Substitutions in a minibinder against a Thermodesulfobium 4VR domain protein

The target is the 4-vinyl reductase 4VR domain-containing protein from Thermodesulfobium.

Target sequence: MKSDENVEQGIIDKIGNIDAGRPNLGLLMPVFMYRFFFISVQEKLKERFGQSEADRVLFDAGFLAGNEFCETFISAEGDVKKFLVSLQTAFKEQRLGVLQLEDMDLNSLYFEISILEDVYCSGVEHSDRFVCSMCEGFLAGIFSFYFKRIFEAKELEAWTGTNPKSTFELKPKKIKKSS

Starting minibinder sequence: MEKTIDELAKELFELFMELEEMAEEGLEDSPKYIKLAAEYDAKEAEYYAKWLEEDEDADEIAEVLGARRRIRKNR

Folding the sequences together gives this model.
């Protein structure tokens, strides 16, 4: 029987034993090579499915990774303060970027998060409408896992030379309203 | 008996998935959808009130996280 656990079964289980596999080169690789491979996948997704669907696939991939990242690296279950501190620490320790809280409203579980030096898009010259779908998905997946609600994430400001951070809005996804 | 945040979150998730499935079928104006949406809205308000009871002061959280500004705190 083909189970759907493959969709839910962990990325962590598929990573393997990096120490055993890389006894001399270690655990790190250049950000250049990470982006080189990531962009090549992104370009082929765009070529094959178009921009909109490629963005959706990248968001979904990020969301899956975000769920697993939160489950694996965020151990401060209990309150929002511990969650945000743990998340900030995990981002820095994994060299994903420097996460900062810009704004918060717990009456609606609304958050604005910025990331400095993010691994995905920092330093990338784009129009002022650049959107990092993978990062949006990643943050949405993290918050959805922690709060046990489906979150959406939207990039509000992209990295630029004069504003060297990416800013994201996070909030629970809303139901469709009747007309 | 008062429900926990986790119990409320689980109920909201189940309602959300059912409402989304109905919306994909174009049923958002049906009596069933309207009833379930009202239940969702009421439960969501209860959920937010629960988080507010357990919340830390936003300024305290900002201090811990090293936030630069709080100009959007009351938006």

Nothing here is measured in an experiment; the structures and the effects on binding are all computed predictions.

1. We begin with Phe13Arg/Tyr48Phe, which outperforms the starting design in silico and becomes the parent, the design we build on. In the binder's first helix, Arg13 keeps the phenylalanine's contact with target Ile150 and also reaches Lys148. In the second helix, Phe48 still lies against target Asn107, Ser108 and Leu109, but gives up the tyrosine's hydrogen bond to the Ser108 backbone. That bond seems dispensable, though we cannot say which substitution brings the gain.

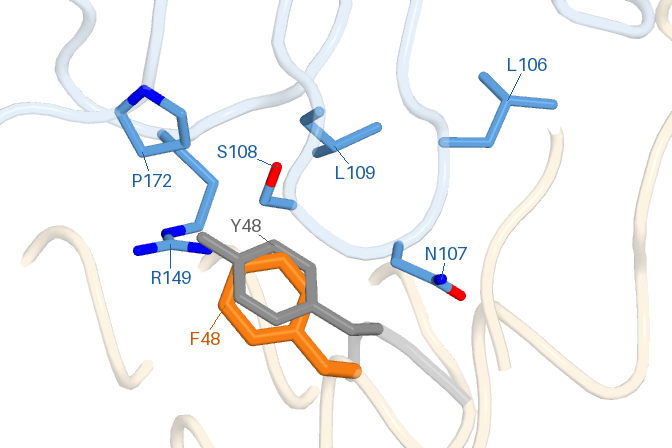
Tyr48Phe beside target Asn107, Ser108 and Leu109, with the old side chain in gray, the new one in orange and target residues in blue. In every panel, a dashed line is a polar contact in that particular model; the discussion ignores those that don't recur across predictions.

2. Asp29Asn leaves predicted binding about the same, and the parent stays. In the loop after the first helix, either side chain hydrogen bonds to target Ser179, so the negative charge appears unnecessary.

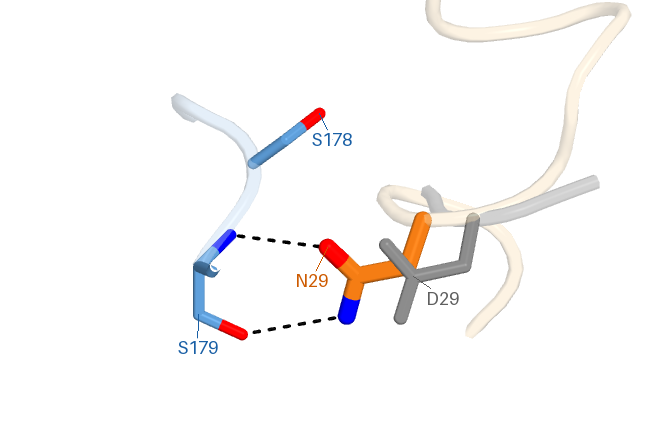
Asp29Asn near target Ser178 and Ser179, with the old binder superimposed on the new pose.

3. Phe16Gln/Phe48Glu is predicted to bind worse and is dropped. In the first helix, Phe16 rests on target Ile150, Lys173 and Ile175; glutamine keeps both isoleucine contacts and hydrogen bonds to the Lys173 backbone. Glu48 retains target Asn107 but loses Ser108 and Leu109. Trading a ring for a charge beside that leucine is a plausible cost, although the two substitutions are not separated.

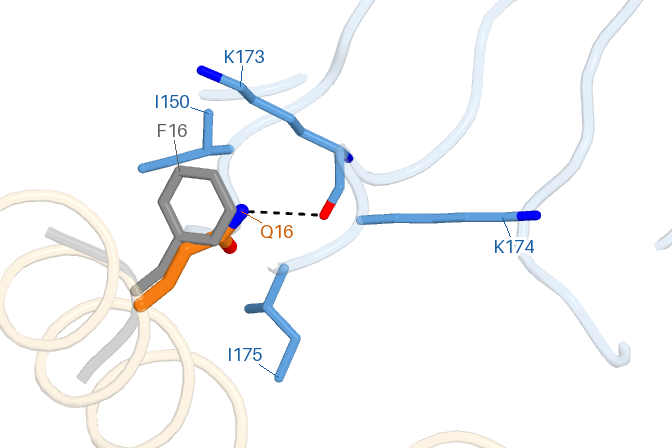
Phe16Gln with target Ile150, Lys173 and Ile175.

4. Phe16Glu/Glu20Asp comes out level in the prediction and is not kept. Position 16 loses its contacts with target Ile150 and Ile175 and forms a salt bridge to Lys173. One helical turn along, Asp20 pairs with the same lysine, which Glu20 only grazed. The new charge pairs may offset the lost hydrophobic packing.

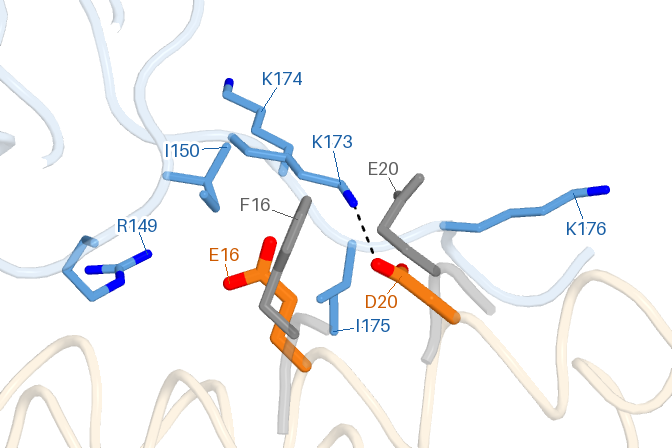
Phe16Glu/Glu20Asp with target Ile150, Lys173, Ile175 and their neighbours.

5. With Leu65Gly/Arg68His, expected affinity hardly moves, so we keep the parent. Leu65, in the third helix, sits against target Leu84, Val85, Gln88 and Leu101, whereas glycine merely brushes Gln88. In the following loop, Arg68 lies near another positive charge, target Lys165, while histidine makes no lasting contact. Relief of that repulsion could balance the lost packing, or both changes could matter little.

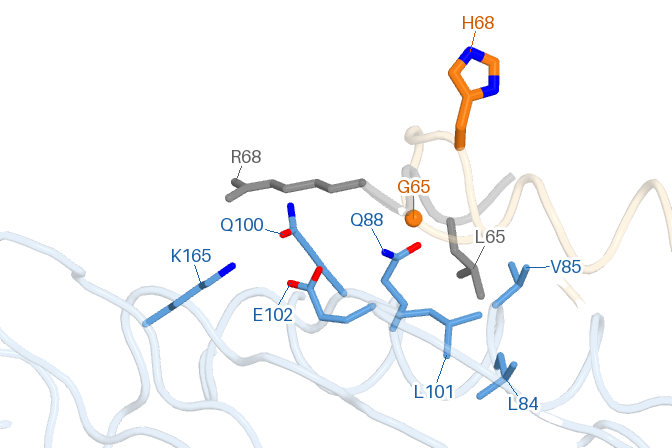
Leu65Gly/Arg68His with target Leu84, Val85, Gln88, Leu101 and Lys165.

6. Tyr47Gln is predicted to bind better and is carried forward. In the second helix, the tyrosine leans on target Leu109 and Arg149. Glutamine exchanges this packing for a hydrogen bond to Arg149. An amide oxygen is a good acceptor for arginine, which suggests that a polar partner suits this spot better than a bulky ring.

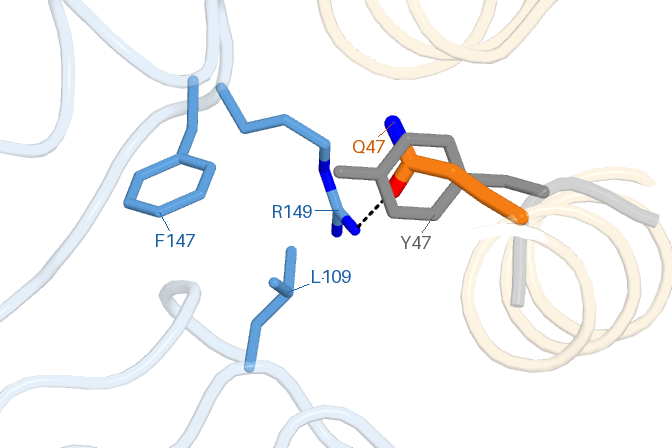
Tyr47Gln beside target Leu109, Phe147 and Arg149.

7. Ala9Thr/Glu20Asp falls far behind in the prediction and is discarded. The variant cannot be placed reliably on the target, so we have only the parent's contacts to reason from. There, Ala9 in the first helix is tucked against target Lys148 and Arg149, and Glu20 skims Lys173. Because Asp20 is tolerated in round 4, albeit with a different partner, the likelier cause is a branched threonine crowding position 9.

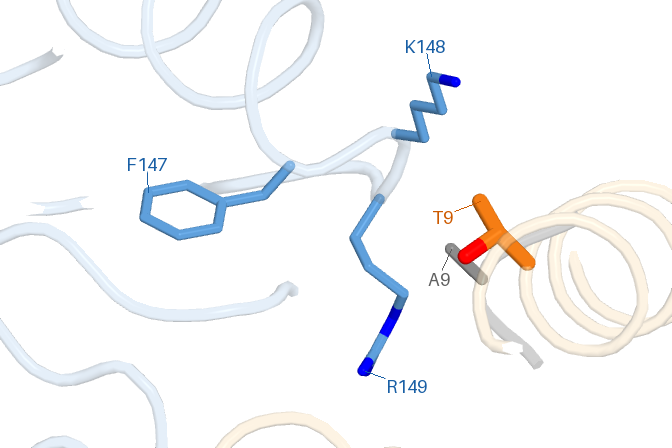
Ala9Thr beside target Phe147, Lys148 and Arg149.

8. Ala9Asp/Tyr40Asp/Ile71Tyr is expected to reduce affinity sharply, and the parent stands. No dependable model of the complex emerges. In the parent, Ala9 meets target Lys148 and Arg149, Tyr40 in the second helix hydrogen bonds to target Arg149 and touches Ile175, and Ile71 in the terminal loop rests on target Leu101 and Met104. Aspartates might look attractive near such basic residues, but any attraction apparently fails to make up for disturbing these sites. No single substitution can be blamed.

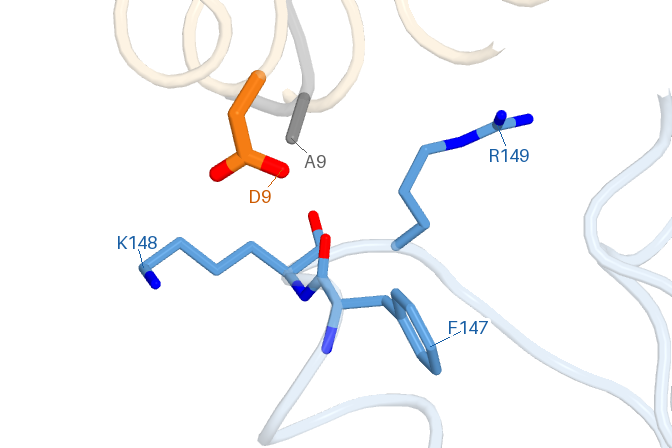
Ala9Asp near target Phe147, Lys148 and Arg149, with the variant superimposed on the parent's pose.

9. Lys10Arg/Leu65Phe/Arg70His comes out ahead in the prediction and becomes the parent. In the first helix, Arg10 just reaches target Lys148, where lysine had no stable contact. Phe65 covers target Leu84, Val85 and Leu101, as leucine did, but lacks its contacts with Gln88 in this model. The largest change in contacts is in the terminal loop. Arg70 hardly met target Asp103, whereas His70 hydrogen bonds to it, packs against Asp103, Asp105 and Tyr110, and pairs backbone to backbone with Met104. Binder Arg68 adds a similar backbone bond to target Glu102. Fastening the loop along this strand may explain the gain, but the credit belongs to the three substitutions together.

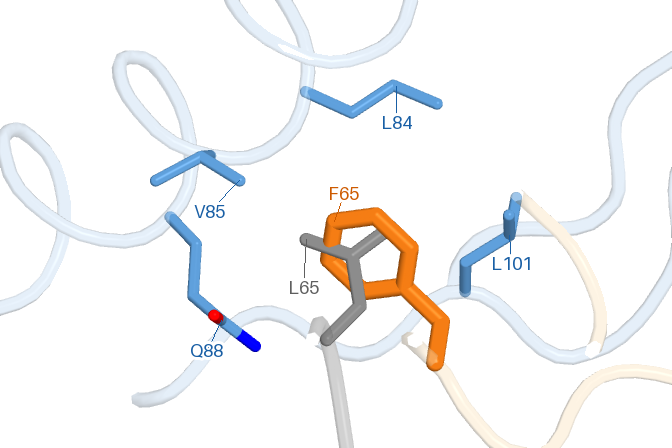
Leu65Phe with target Leu84, Val85, Gln88 and Leu101.

10. Glu54Gln underperforms in silico and is set aside. This residue, in the loop between the second and third helices, goes from a glancing contact with target Leu106 to no persistent contact, which does little to explain the result. Farther off, binder Arg68 loses a salt bridge to target Glu112, and binder His70 loses its backbone hydrogen bond to target Asp103 and its packing on Tyr110. The effect may therefore be indirect.

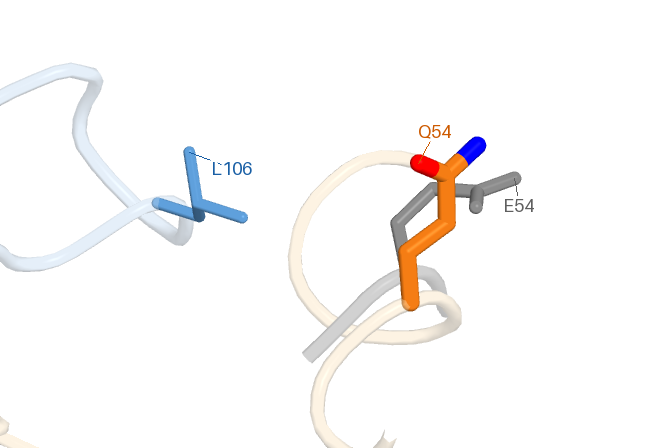
Glu54Gln near target Leu106.

11. Ala9Gly makes no clear difference to predicted binding, and alanine stays. Glycine only skims target Phe147, Lys148 and Arg149, while binder Arg10 and Arg13 settle against Lys148 and may compensate. Alongside rounds 7 and 8, this suggests that being small matters more at position 9 than the methyl group's own contacts.

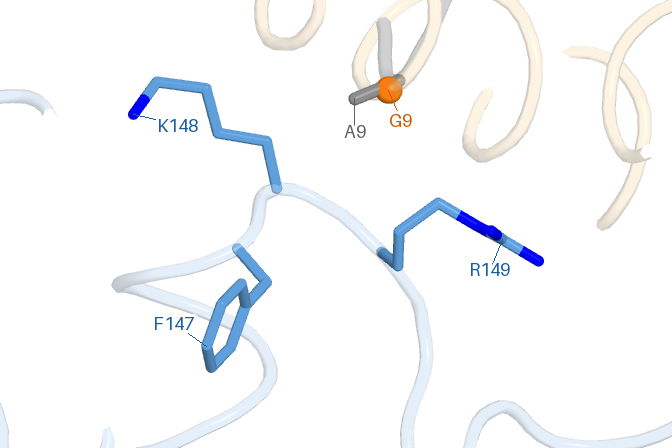
Ala9Gly beside target Phe147, Lys148 and Arg149.

12. For Leu12Arg, predicted binding is much weaker, and the substitution is rejected. Leu12, in the first helix, lies against target Arg149, and the variant has no trustworthy bound arrangement. A reasonable inference is that a long, positive side chain repels or crowds this arginine, which binder Tyr40, Glu44 and Gln47 also engage.

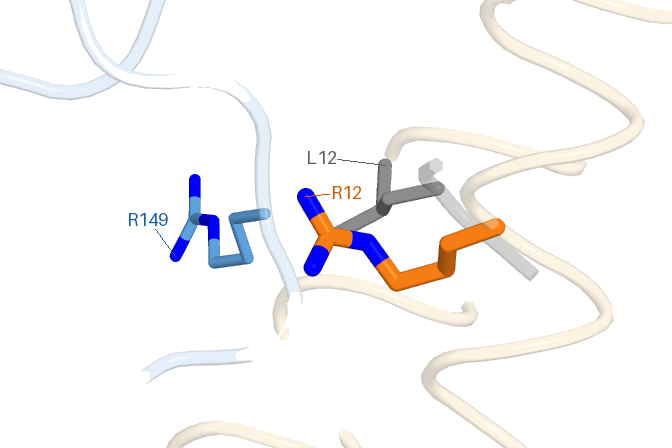
Leu12Arg beside target Arg149.

13. Asp57Leu is expected to enhance affinity, and we adopt it. The aspartate, in the third helix, has no consistent target contact, but leucine packs against target Asp79 and Leu106. It probably helps by adding hydrophobic surface and removing a negative charge near an acidic residue. Elsewhere, binder Arg13 gains packing on target Lys148, and binder Glu44 on target Arg149.

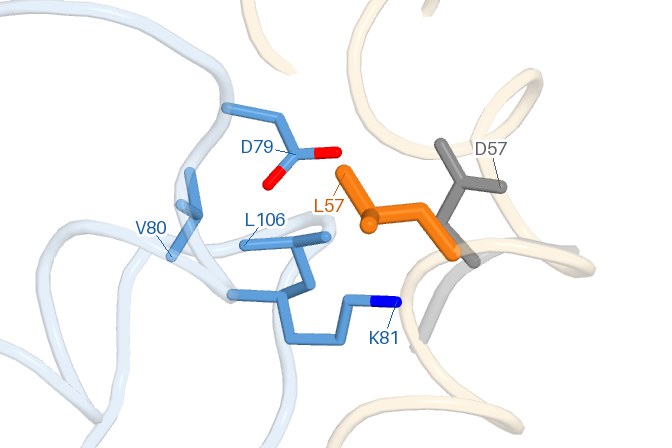
Asp57Leu with target Asp79, Val80, Lys81 and Leu106.

14. Trp51Tyr comes out behind in the prediction, so tryptophan remains. From the second helix, Trp51 spans target Val80, Leu106, Asn107, Leu109 and Phe147. Tyrosine reaches only the leucines, and binder Leu57 also loses its hold on target Asp79 and Leu106. The smaller ring seems unable to fill this largely hydrophobic site.

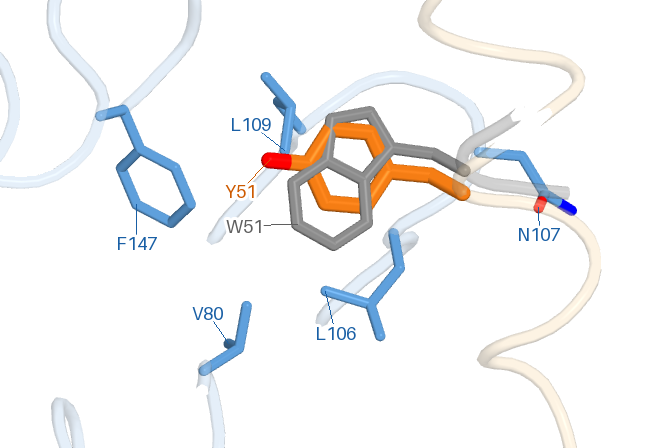
Trp51Tyr among target Val80, Leu106, Asn107, Leu109 and Phe147.

15. Glu28Ile performs about like the parent in silico and is not retained. In the first loop, Glu28 makes a salt bridge with target Lys176 and a backbone hydrogen bond to Ser178; isoleucine only brushes Lys177 and Ser178. Binder Ala23 and Asp29 also let go of target Lys176 and Ser179, respectively. These contacts with the target's tail appear to contribute little, perhaps because the tail is flexible.

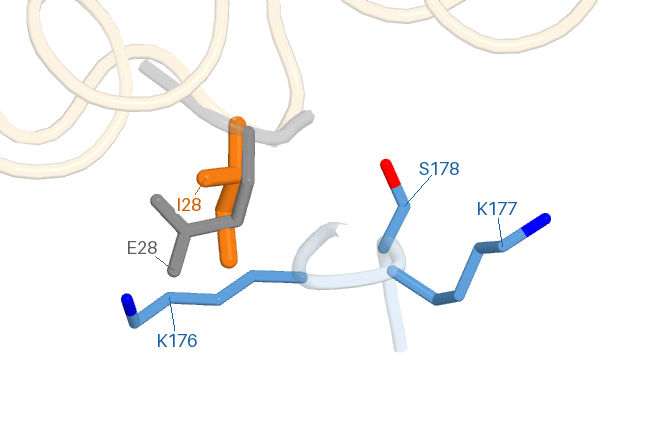
Glu28Ile near target Lys176, Lys177 and Ser178.

16. Phe48Leu is predicted to bind far worse and goes no further. The parent's ring covers target Asn107, Ser108 and Leu109, while the leucine variant yields no convincing complex. Since tyrosine also fits here, a flat aromatic face may matter more than hydrophobicity alone. The contacts do not explain why the glutamate variant of round 3, made from an earlier parent, suffers less.

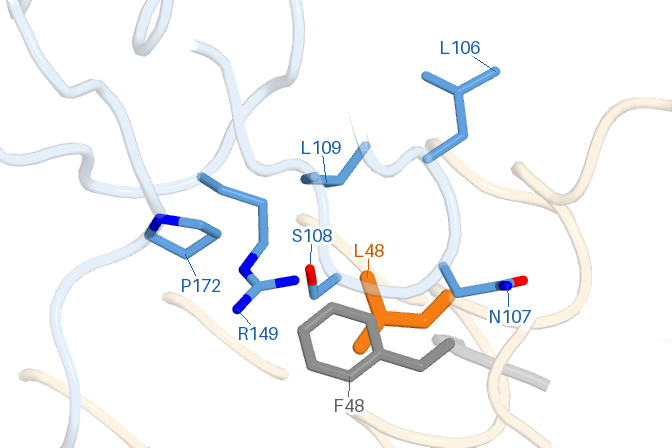
Phe48Leu with target Asn107, Ser108, Leu109 and their neighbours.

17. Ala9Gly/Phe16His/Glu28Ile roughly ties with the parent in the prediction and is not adopted. Gly9 again touches the target only lightly, while binder Asp6 gains a salt bridge to target Lys148. His16 preserves the phenylalanine's contacts with target Ile150, Lys173 and Ile175, suggesting that another ring can serve. Ile28 lacks the salt bridge but this time packs against target Lys176 and Ser178 and keeps the backbone hydrogen bond. Binder Ala23 and Asp29 again lose their contacts with the tail.

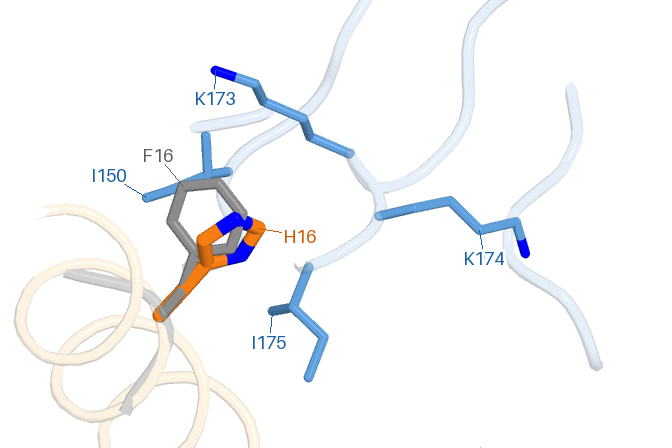
Phe16His with target Ile150, Lys173 and Ile175.

The best design overall is the one from round 13. It carries Lys10Arg/Phe13Arg/Tyr47Gln/Tyr48Phe/Asp57Leu/Leu65Phe/Arg70His, has a confidently modelled interface, and is predicted to bind far better than the starting design.

Final sequence: MEKTIDELARELRELFMELEEMAEEGLEDSPKYIKLAAEYDAKEAEQFAKWLEEDELADEIAEVFGARRHIRKNR

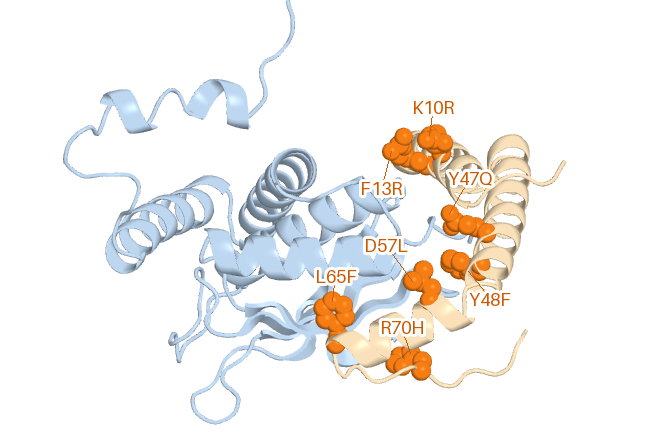
The whole final complex, with the target in pale blue, the binder in pale orange and the side chains that differ from the start as orange spheres.

So what does this target want from a binder? Around target Val80, Leu106, Leu109 and Phe147, the predictions favor broad hydrophobic coverage: tryptophan at binder position 51, an aromatic ring at 48 and leucine at 57. Around target Arg149, they favor a small residue at binder position 9, leucine at 12 and a hydrogen-bonding glutamine at 47. Binder Tyr40 and Glu44 complete that site, though neither is tested alone.

Along the target strand from Leu101 to Asp105, the favored design has phenylalanine at 65, histidine at 70 and backbone hydrogen bonds from its terminal loop, with the caveat that these substitutions arrive as part of a group. There seems to be more freedom at binder positions 28 and 29, which face the target's tail, and some at 16.

The predictions argue against a positive charge at binder position 12, a smaller ring at 51, loss of the ring at 48 and, less certainly, anything larger than alanine at 9. They also favor keeping Glu54 over glutamine, even though it scarcely meets the target.